# Shaping a nanobody against the TNase-like domain of SND1

A glutamine on a target loop lies among the side chains of the starting nanobody, touched by its framework and binding loops alike. The target is the TNase-like domain of human staphylococcal nuclease domain-containing protein 1 (SND1), and the site also offers several arginines and a hydrophobic patch on its strands. All structures and outcomes here are computed predictions, untested by experiment.

Target sequence: TVQRGIIKMVLSGCAIIVRGQPRGGPPPERQINLSNIRAGNLARRAAATQPDAKDTPDEPWAFPAREFLRKKLIGKEVCFTIENKTPQGREYGMIYLGKDTNGENIAESLVAEGLATRREGMRANNPEQNRLSECEEQAKAAKKGMWSE

Starting nanobody: EVQLVESGGGLVQPGGSLTLSCAASGFTFYIYLMAWYRQAPGKKRELVAGINLVGGTNYADSVKGRFTISRDNAKNSVYLQMNSLRAEDTAVYYCAADRDPDNPDSDEFDYWGQGTLVTVSS

Here is the predicted structure of the unmutated complex.
């Protein structure tokens, strides 16, 4: 089912907060994790209860991916779908600029810029993966983002 | 330094109630998915409940209708209200925090507490 909302916050290159349509009170918010891609992790601090753990820095391109999305999406109208919900409550889906799914697909834009890579483990006959593969090949050929070495 | 500190465990009779608390520090709490896990003697650690950063919740089938997870971002805390407790709820309960969906879609979380024991017995 396609839903609409306004982008409130970008947490990372793959995690976004969308403010939904009001229903007589404050608009509901949802965290949407972008399906079918992996963007790099932002920095994490080590926990005191895990003595062998070390702080981790931003992965390469993680911050540029987040900033690309923030600059493109904050305050914009989007539509989105939820494709999966994990047992822990993480929701995965697709986000498109504008009012329908003919608009710009955000995961494809990230991959086309070399700011995220395609993630395997999909449903059979998944046309989203075909488009993402095309975006990734174009990014490699144009030496975008992480492919610029 | 990151810490997750659970409290509120104890001995309770079947049918009773307990509230567990988890106080978090050392990280930007409100952007983390929080969860409660439990581990009974001789069993693998299992998910009990999760709550995302905007309040959306999810529960294991075995606790639906009896347990409620909640969070208070102003106090950097997450709670587990446990009602209608049963002997099979006896376990060490762990608070866990995870930020980024790029982590495995599994029980691996960024941060874990030390646990608090809940014993349900007559």
């Amino acid at each position: 089912t396609v839903q609409r909302g306004i982008i409130k916050m970008v947490l990372s290159g793959c995690a976004i907060i969308v403010r939904g349509q009001p229903r007589g009170g404050p608009p509901p918010e949802r965290q949407i994790n972008l399906s079918n891609i992996r963007a790099g992790n932002l920095a994490r601090r080590a926990a005191a209860t895990q003595p062998d753990a070390k702080d981790t820095p931003d992965e390469p391109w993680a911050f540029p991916a987040r900033e690309f999305l923030r600059k493109k999406l904050i305050g914009k109208e989007v539509c989105f779908t939820i494709e999966n919900k994990t047992p822990q409550g993480r929701e995965y889906g697709m986000i498109y600029l504008g009012k329908d799914t003919n608009g710009e697909n955000i995961a494809e834009s990230l991959v086309a810029e070399g700011l995220a890579t395609r993630r395997e483990g999909m449903r059979a006959n998944n046309p989203e993966q075909n488009r993402l593969s095309e975006c990734e090949e174009q990014a490699k050929a144009a030496k975008k983002g992480m492919w610029s070495e | 330094e990151v810490q997750l500190v659970e409290s509120g465990g104890g001995l309770v009779q079947p049918g009773g109630s307990l509230t567990l608390s988890c106080a978090a520090s050392g990280f930007t709490f409100y952007i983390y998915l929080m969860a409660w896990y439990r581990q009974a003697p001789g069993k693998k650690r299992e998910l009990v409940a999760g709550i995302n950063l905007v309040g959306g919740t999810n529960y294991a089938d075995s606790v639906k209708g009896r347990f409620t997870i909640s969070r208070d971002n102003a106090k950097n805390s997450v709670y587990l209200q446990m009602n209608s407790l049963r002997a099979e709820d006896t376990a060490v309960y762990y608070c866990a925090a995870d930020r980024d969906p790029d982590n495995p879609d599994s029980d691996e979380f960024d941060y874990w507490g030390q646990g608090t024991l809940v014993t349900v017995s007559s």

Numbering runs sequentially along each chain and follows no antibody scheme. The glutamine is target Gln88. Target residues are always marked as such, and all others belong to the binder, whose binding loops are CDR1, CDR2 and CDR3. Each variant is built on and compared with the working design, the best so far.

## Around the target's Gln88 loop

Problem: If Ile31→Leu + Asn58→Gly + Ser106→Gly were made, would predicted binding suffer?

Solution: No, it would improve, and this becomes the working design. In CDR2, Gly58 gives up a hydrogen bond to the backbone of target Pro87, while Leu31 only grazes target Leu11. However, the Gly106 backbone and framework Tyr37 gain hydrogen bonds to target Gln88. The glycines may let that loop settle better, though no substitution can be credited alone.

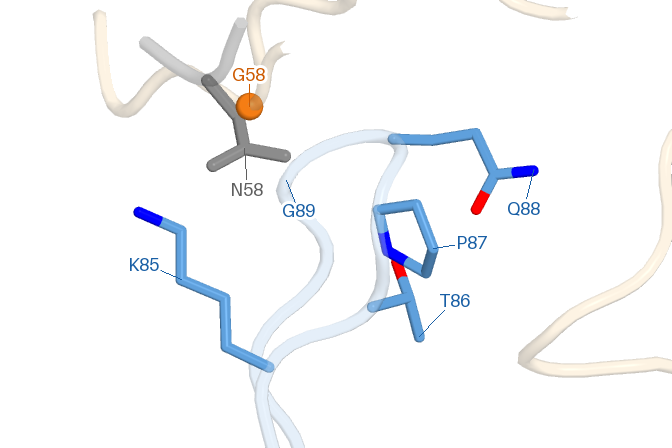
Asn58→Gly, with the old side chain gray, the new residue orange and target Lys85 through Gly89 blue. These views use one predicted model apiece and draw its polar contacts as dashes; only those that persist from model to model count as bonds in the text.

## CDR3 and the target's arginines

Problem: Is Pro101→Asp a predicted upgrade?

Solution: No, more of a sidegrade, and it is set aside. Proline makes little contact, whereas aspartate forms a salt bridge with target Arg44. Asp110 stops packing against that arginine and Gly106 loses its bond to target Gln88, which may cancel the gain.

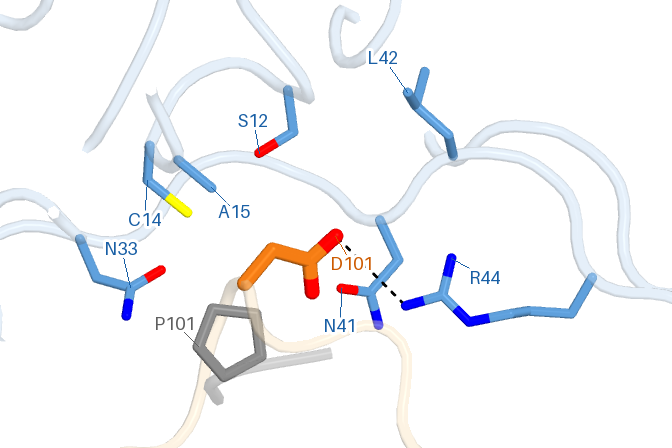
Pro101→Asp near target Ser12, Asn33 and Arg44.

Problem: Would you expect Ile51→Asn + Tyr59→Phe + Asp102→His + Gly106→Thr to loosen the binder's hold?

Solution: Yes, the modelled hold loosens, so the variant is dropped. His102 packs against target Cys14, Arg38 and Ala39 but lacks aspartate's salt bridge to target Arg38. Thr106 loses the backbone bond to target Gln88. Either loss could matter, as could making the usually buried position 51 polar.

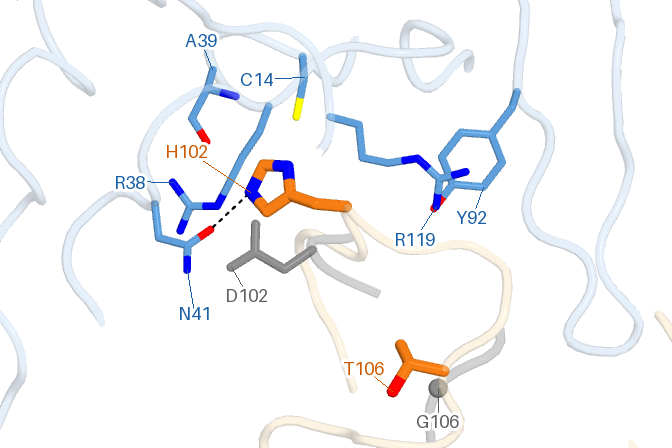
Asp102→His + Gly106→Thr, with target Cys14, Arg38, Ala39 and Asn41.

Problem: For predicted binding, is Phe29→Asn + Asp100→Asn + Pro101→Asp + Asn103→Pro an upgrade or a downgrade?

Solution: An upgrade, and all four are carried forward. This time Asp101 hydrogen-bonds to target Ser12 and, through its backbone, to target Asn33. Asn100 bonds to target Asn41, Pro103 rests against target Arg90, and Tyr32 gains a bond to the backbone of target Leu11. Position 29 has no lasting contact either way. Since Asp101 alone is neutral, the gain apparently needs at least one of its companions.

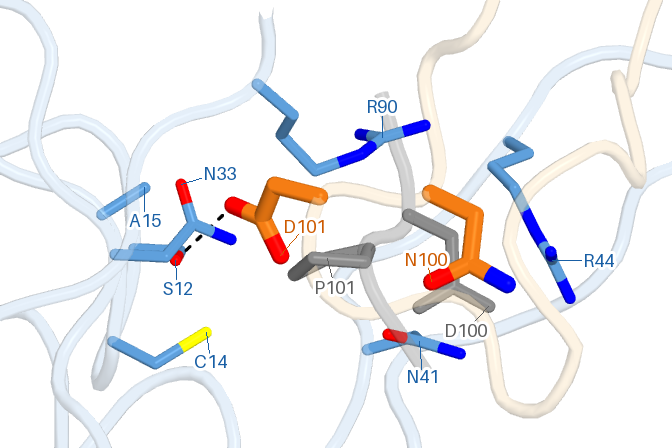
Pro101→Asp + Asp100→Asn among target Ser12, Asn33, Asn41 and Arg90.

## The target's strands and its Arg44 loop

Problem: If Asn52→Ser were made, would predicted binding suffer?

Solution: Yes, it would, so Asn52 stays. This CDR2 asparagine packs against target Gln31, which the shorter serine hardly reaches. The bonds from Leu53 to target Gln31 and from Tyr32 to target Leu11 also disappear, suggesting that Asn52 helps seat its neighbours.

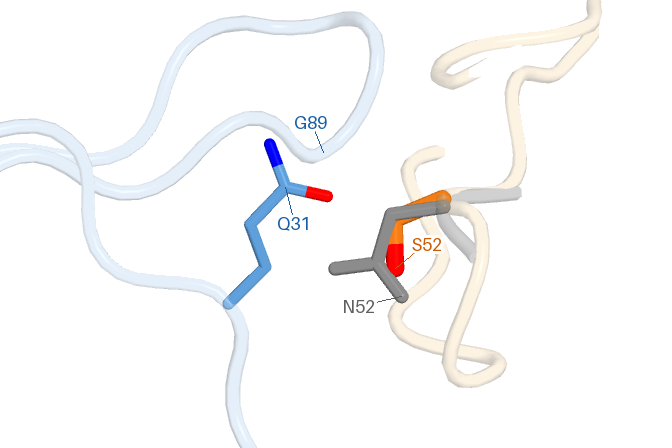
Asn52→Ser beside target Gln31 and Gly89.

Problem: Is Leu33→Gln + Asp101→Gln + Asp107→Asn + Tyr111→Glu a predicted upgrade?

Solution: No, a downgrade, and it is discarded. Gln33 and Asn107 add hydrogen bonds to target Gln88, but Gln101 loses the one to target Ser12. Glu111 gives up tyrosine's bond to the backbone of target Arg45 and its packing against target Ala47. These losses plausibly outweigh the additions.

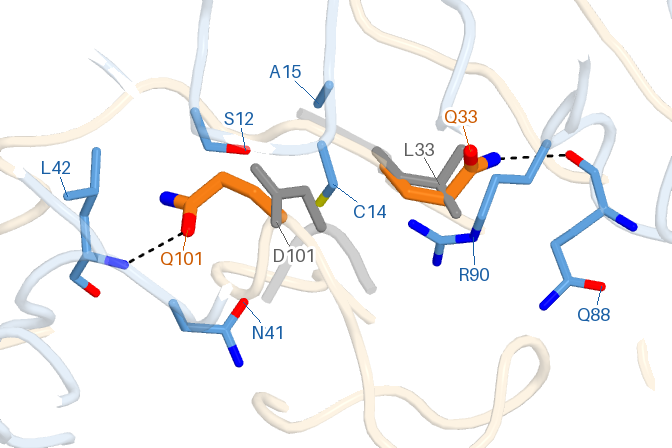
Asp101→Gln + Leu33→Gln, with target Ser12, Leu42, Gln88 and Arg90.

Problem: Would you expect Thr28→Gln + Tyr30→Gln + Val54→Ser + Asn100→Glu to loosen the hold?

Solution: Yes, the predicted hold loosens greatly, and the working design stands. Glu100 gains a salt bridge with target Arg44, but the binder shifts. CDR1 loses its packing against target Arg45 and Met9, and Ser54 cannot reproduce valine's fit against target Ile17 and Glu29 through Gln31. Lost packing is a likely cause, though the blame cannot be divided.

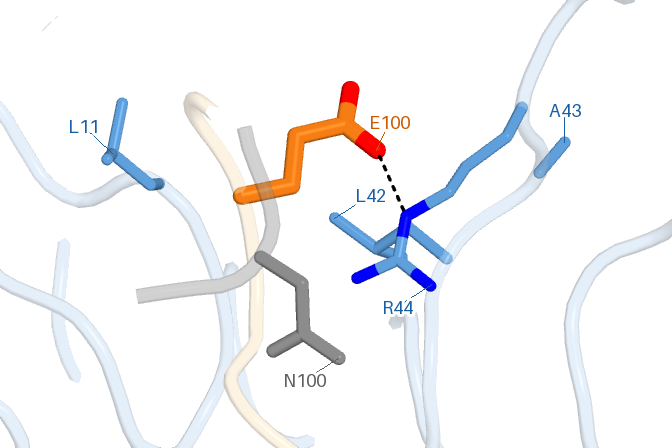
Asn100→Glu near target Leu11 and Arg44, with the old binder laid onto the new pose.

## The rim, from target Arg45 to Lys85

Problem: For predicted binding, is Gly26→Asp + Thr57→Glu + Asp107→Ser an upgrade or a downgrade?

Solution: A downgrade, so none is kept. Asp26 turns a faint contact with target Arg45 into a salt bridge, position 57 keeps its backbone bond to target Lys85, and position 107 still has no steady partner. The cost may lie elsewhere, as Tyr30, Tyr32 and Tyr37 lose contacts with target Met9, Leu11 and Gln88 respectively.

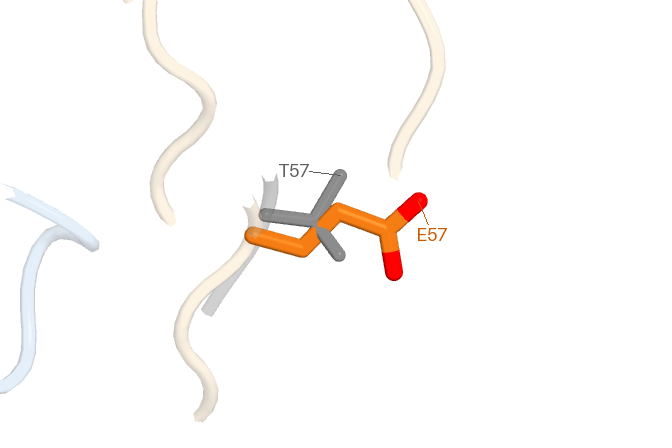
Thr57→Glu, with no target residue near enough to be drawn.

Problem: If Gly58→Asp were made, would predicted binding suffer?

Solution: Yes, it would, and Gly58 remains. Glycine only brushes the target's Gln88 loop, while aspartate forms a salt bridge with target Lys85. Meanwhile CDR3 loses contacts with target Asn33, Arg90 and Arg119. An attractive pair at one edge seems to disturb the fit at another.

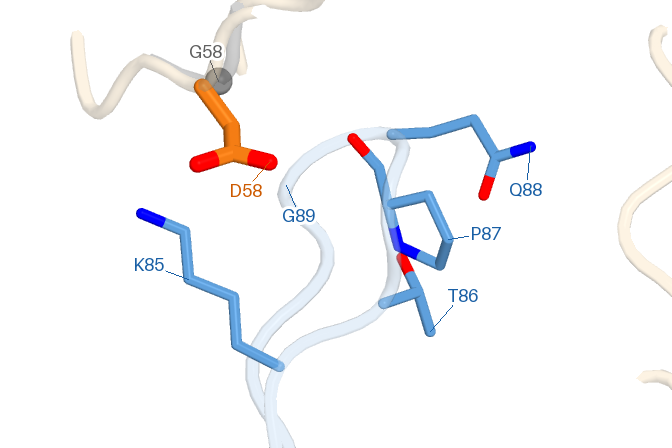
Gly58→Asp beside target Lys85 through Gly89.

## The binding loops around target Arg90

Problem: Is Tyr30→Arg + Asn52→Asp + Asp102→Ser + Pro103→Asn a predicted upgrade?

Solution: No, a sidegrade, and it is not adopted. Asp52, similar in shape to asparagine, preserves the packing against target Gln31. Arg30 scarcely meets target Met9, and Ser102 loses a salt bridge with target Arg119. Asn103 trades packing against target Arg90 for a backbone bond, which may partly compensate.

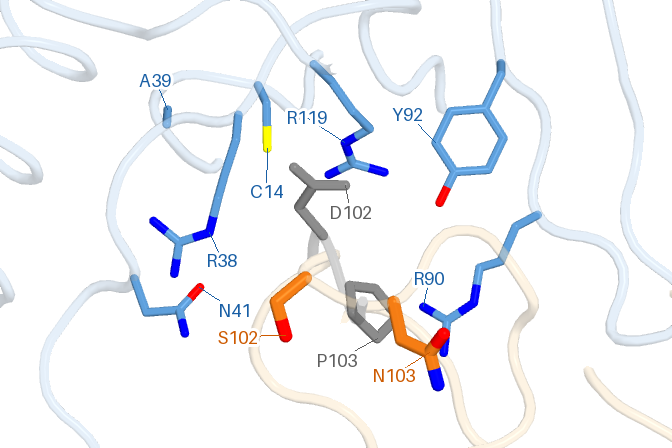
Asp102→Ser + Pro103→Asn near target Asn41, Arg90 and Arg119.

Problem: Would you expect Gly106→Pro to loosen the hold?

Solution: No, the modelled hold tightens slightly, and Pro106 joins the working design. Neither residue makes much contact, but Asp102 gains a hydrogen bond to target Tyr92, and Asp107 gains one to target Gln88. Proline restricts the backbone and may steady CDR3 in a useful shape.

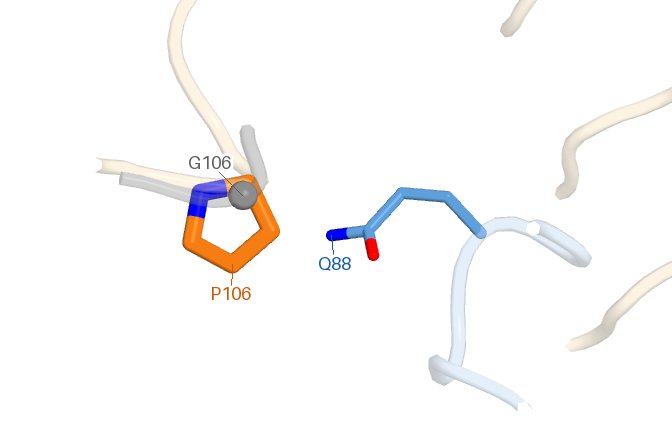
Gly106→Pro beside target Gln88.

Problem: For predicted binding, is Tyr32→Asp + Asp102→Ala + Pro103→Gly an upgrade or a downgrade?

Solution: Neither; it is a sideways move and is left behind. Asp32 exchanges tyrosine's contacts with target Leu11 for a salt bridge with target Arg90, while Tyr30 takes over the bond to that leucine's backbone. Ala102 leaves target Tyr92 and Arg119 for target Ala39 through Asn41, and Gly103 loses proline's packing. The exchanges appear to balance.

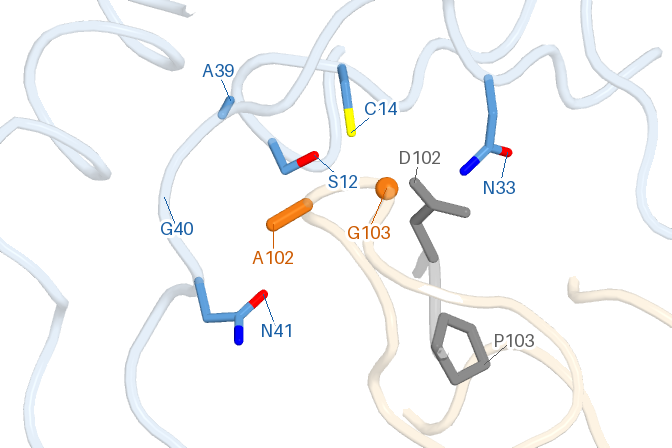
Asp102→Ala + Pro103→Gly near target Ala39, Gly40 and Asn41, with the old binder laid onto the new pose.

Problem: If Tyr30→Val + Leu33→Val + Leu53→Tyr + Pro106→Glu were made, would predicted binding suffer?

Solution: No, it would hold steady, and the working design is unchanged. Val30 packs against target Leu11 as position 53 stops doing so. Glu106 gains a salt bridge with target Arg90, while Asp98 loses its own and Val33 no longer packs there. Contacts seem mostly to change hands.

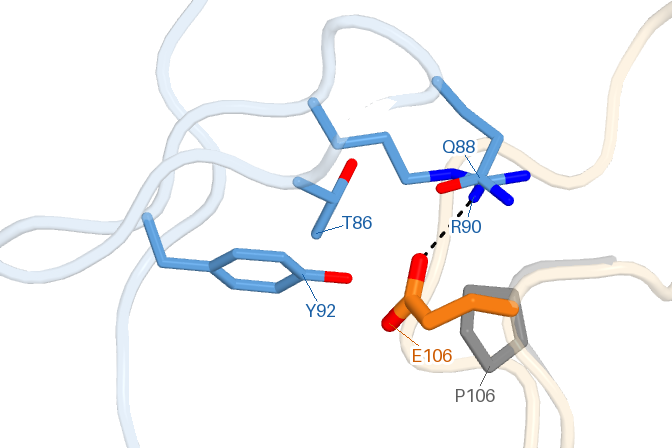
Pro106→Glu with target Thr86, Gln88, Arg90 and Tyr92.

## The flanks of CDR2

Problem: Is Gly50→Thr a predicted upgrade?

Solution: No, a large downgrade, so Gly50 stays. Threonine packs against target Gln88 and bonds to its backbone, where glycine hardly touches. Yet Tyr32 loses its bonds to target Leu11 and Gln31, and Thr28 its packing against target Arg45. The added bulk probably prevents CDR1 from seating properly.

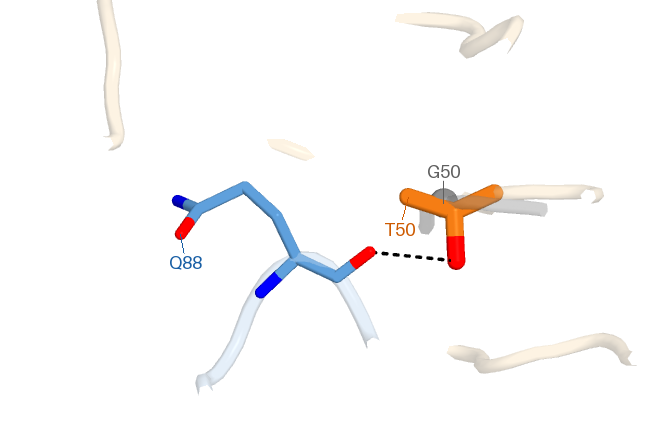
Gly50→Thr beside target Gln88.

Problem: Would you expect Thr57→Ser to loosen the hold?

Solution: No, the predicted hold is about the same, and Thr57 is retained. The bond to target Lys85 comes from the binder's backbone and survives, so threonine's methyl group appears dispensable. Tyr37 loses its bond to target Gln88, while small packing gains appear elsewhere.

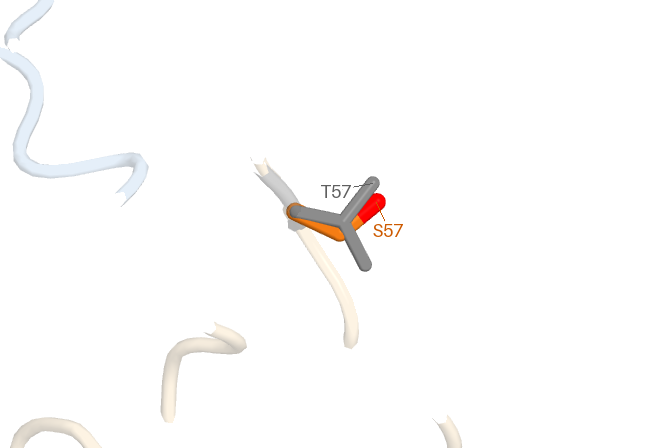
Thr57→Ser, with no target residue within drawing range.

## What the target wants

The best design combines Phe29→Asn + Ile31→Leu + Asn58→Gly + Asp100→Asn + Pro101→Asp + Asn103→Pro + Ser106→Pro. It is predicted to bind far better than the start, with a confidently modelled interface.

Final nanobody: EVQLVESGGGLVQPGGSLTLSCAASGFTNYLYLMAWYRQAPGKKRELVAGINLVGGTGYADSVKGRFTISRDNAKNSVYLQMNSLRAEDTAVYYCAADRNDDPPDPDEFDYWGQGTLVTVSS

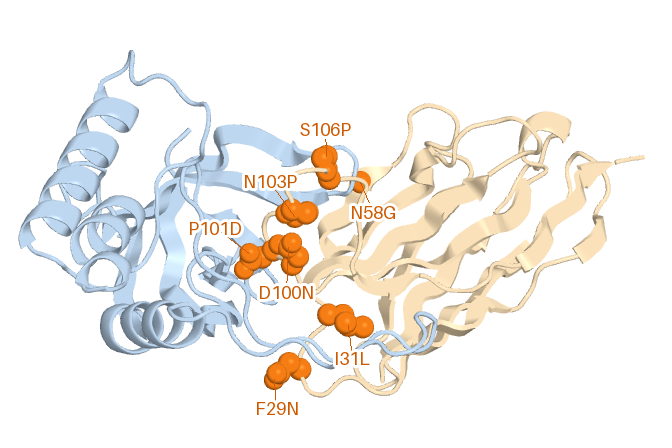
The final complex, with the target pale blue, the binder pale orange and side chains that differ from the start as orange spheres.

The predictions favor surrounding target Gln88 with hydrophobic Leu33, Leu47 and Phe109 and hydrogen-bonding Tyr37 and Asp107, while glycines at 50 and 58 leave room. Along the target's strands, they favor an asparagine-sized residue at 52, nonpolar packing from Val54, and a CDR1 tyrosine bonded to the backbone of target Leu11.

In CDR3, the favored design pairs Asp98, Asp102 and Asp110 with target Arg90, Arg119 and Arg44 respectively, although Asp102 is replaceable alongside other changes. Asp101 bonds to target Ser12, Tyr111 holds the loop around target Arg45, and proline at 106 helps slightly.

The predictions argue against adding bulk at 50, shortening 52, placing aspartate at 58, or making several packing residues polar at once. Despite the site's positive charges, a new salt bridge does not by itself mark a better design, so each added contact is best weighed against what it displaces.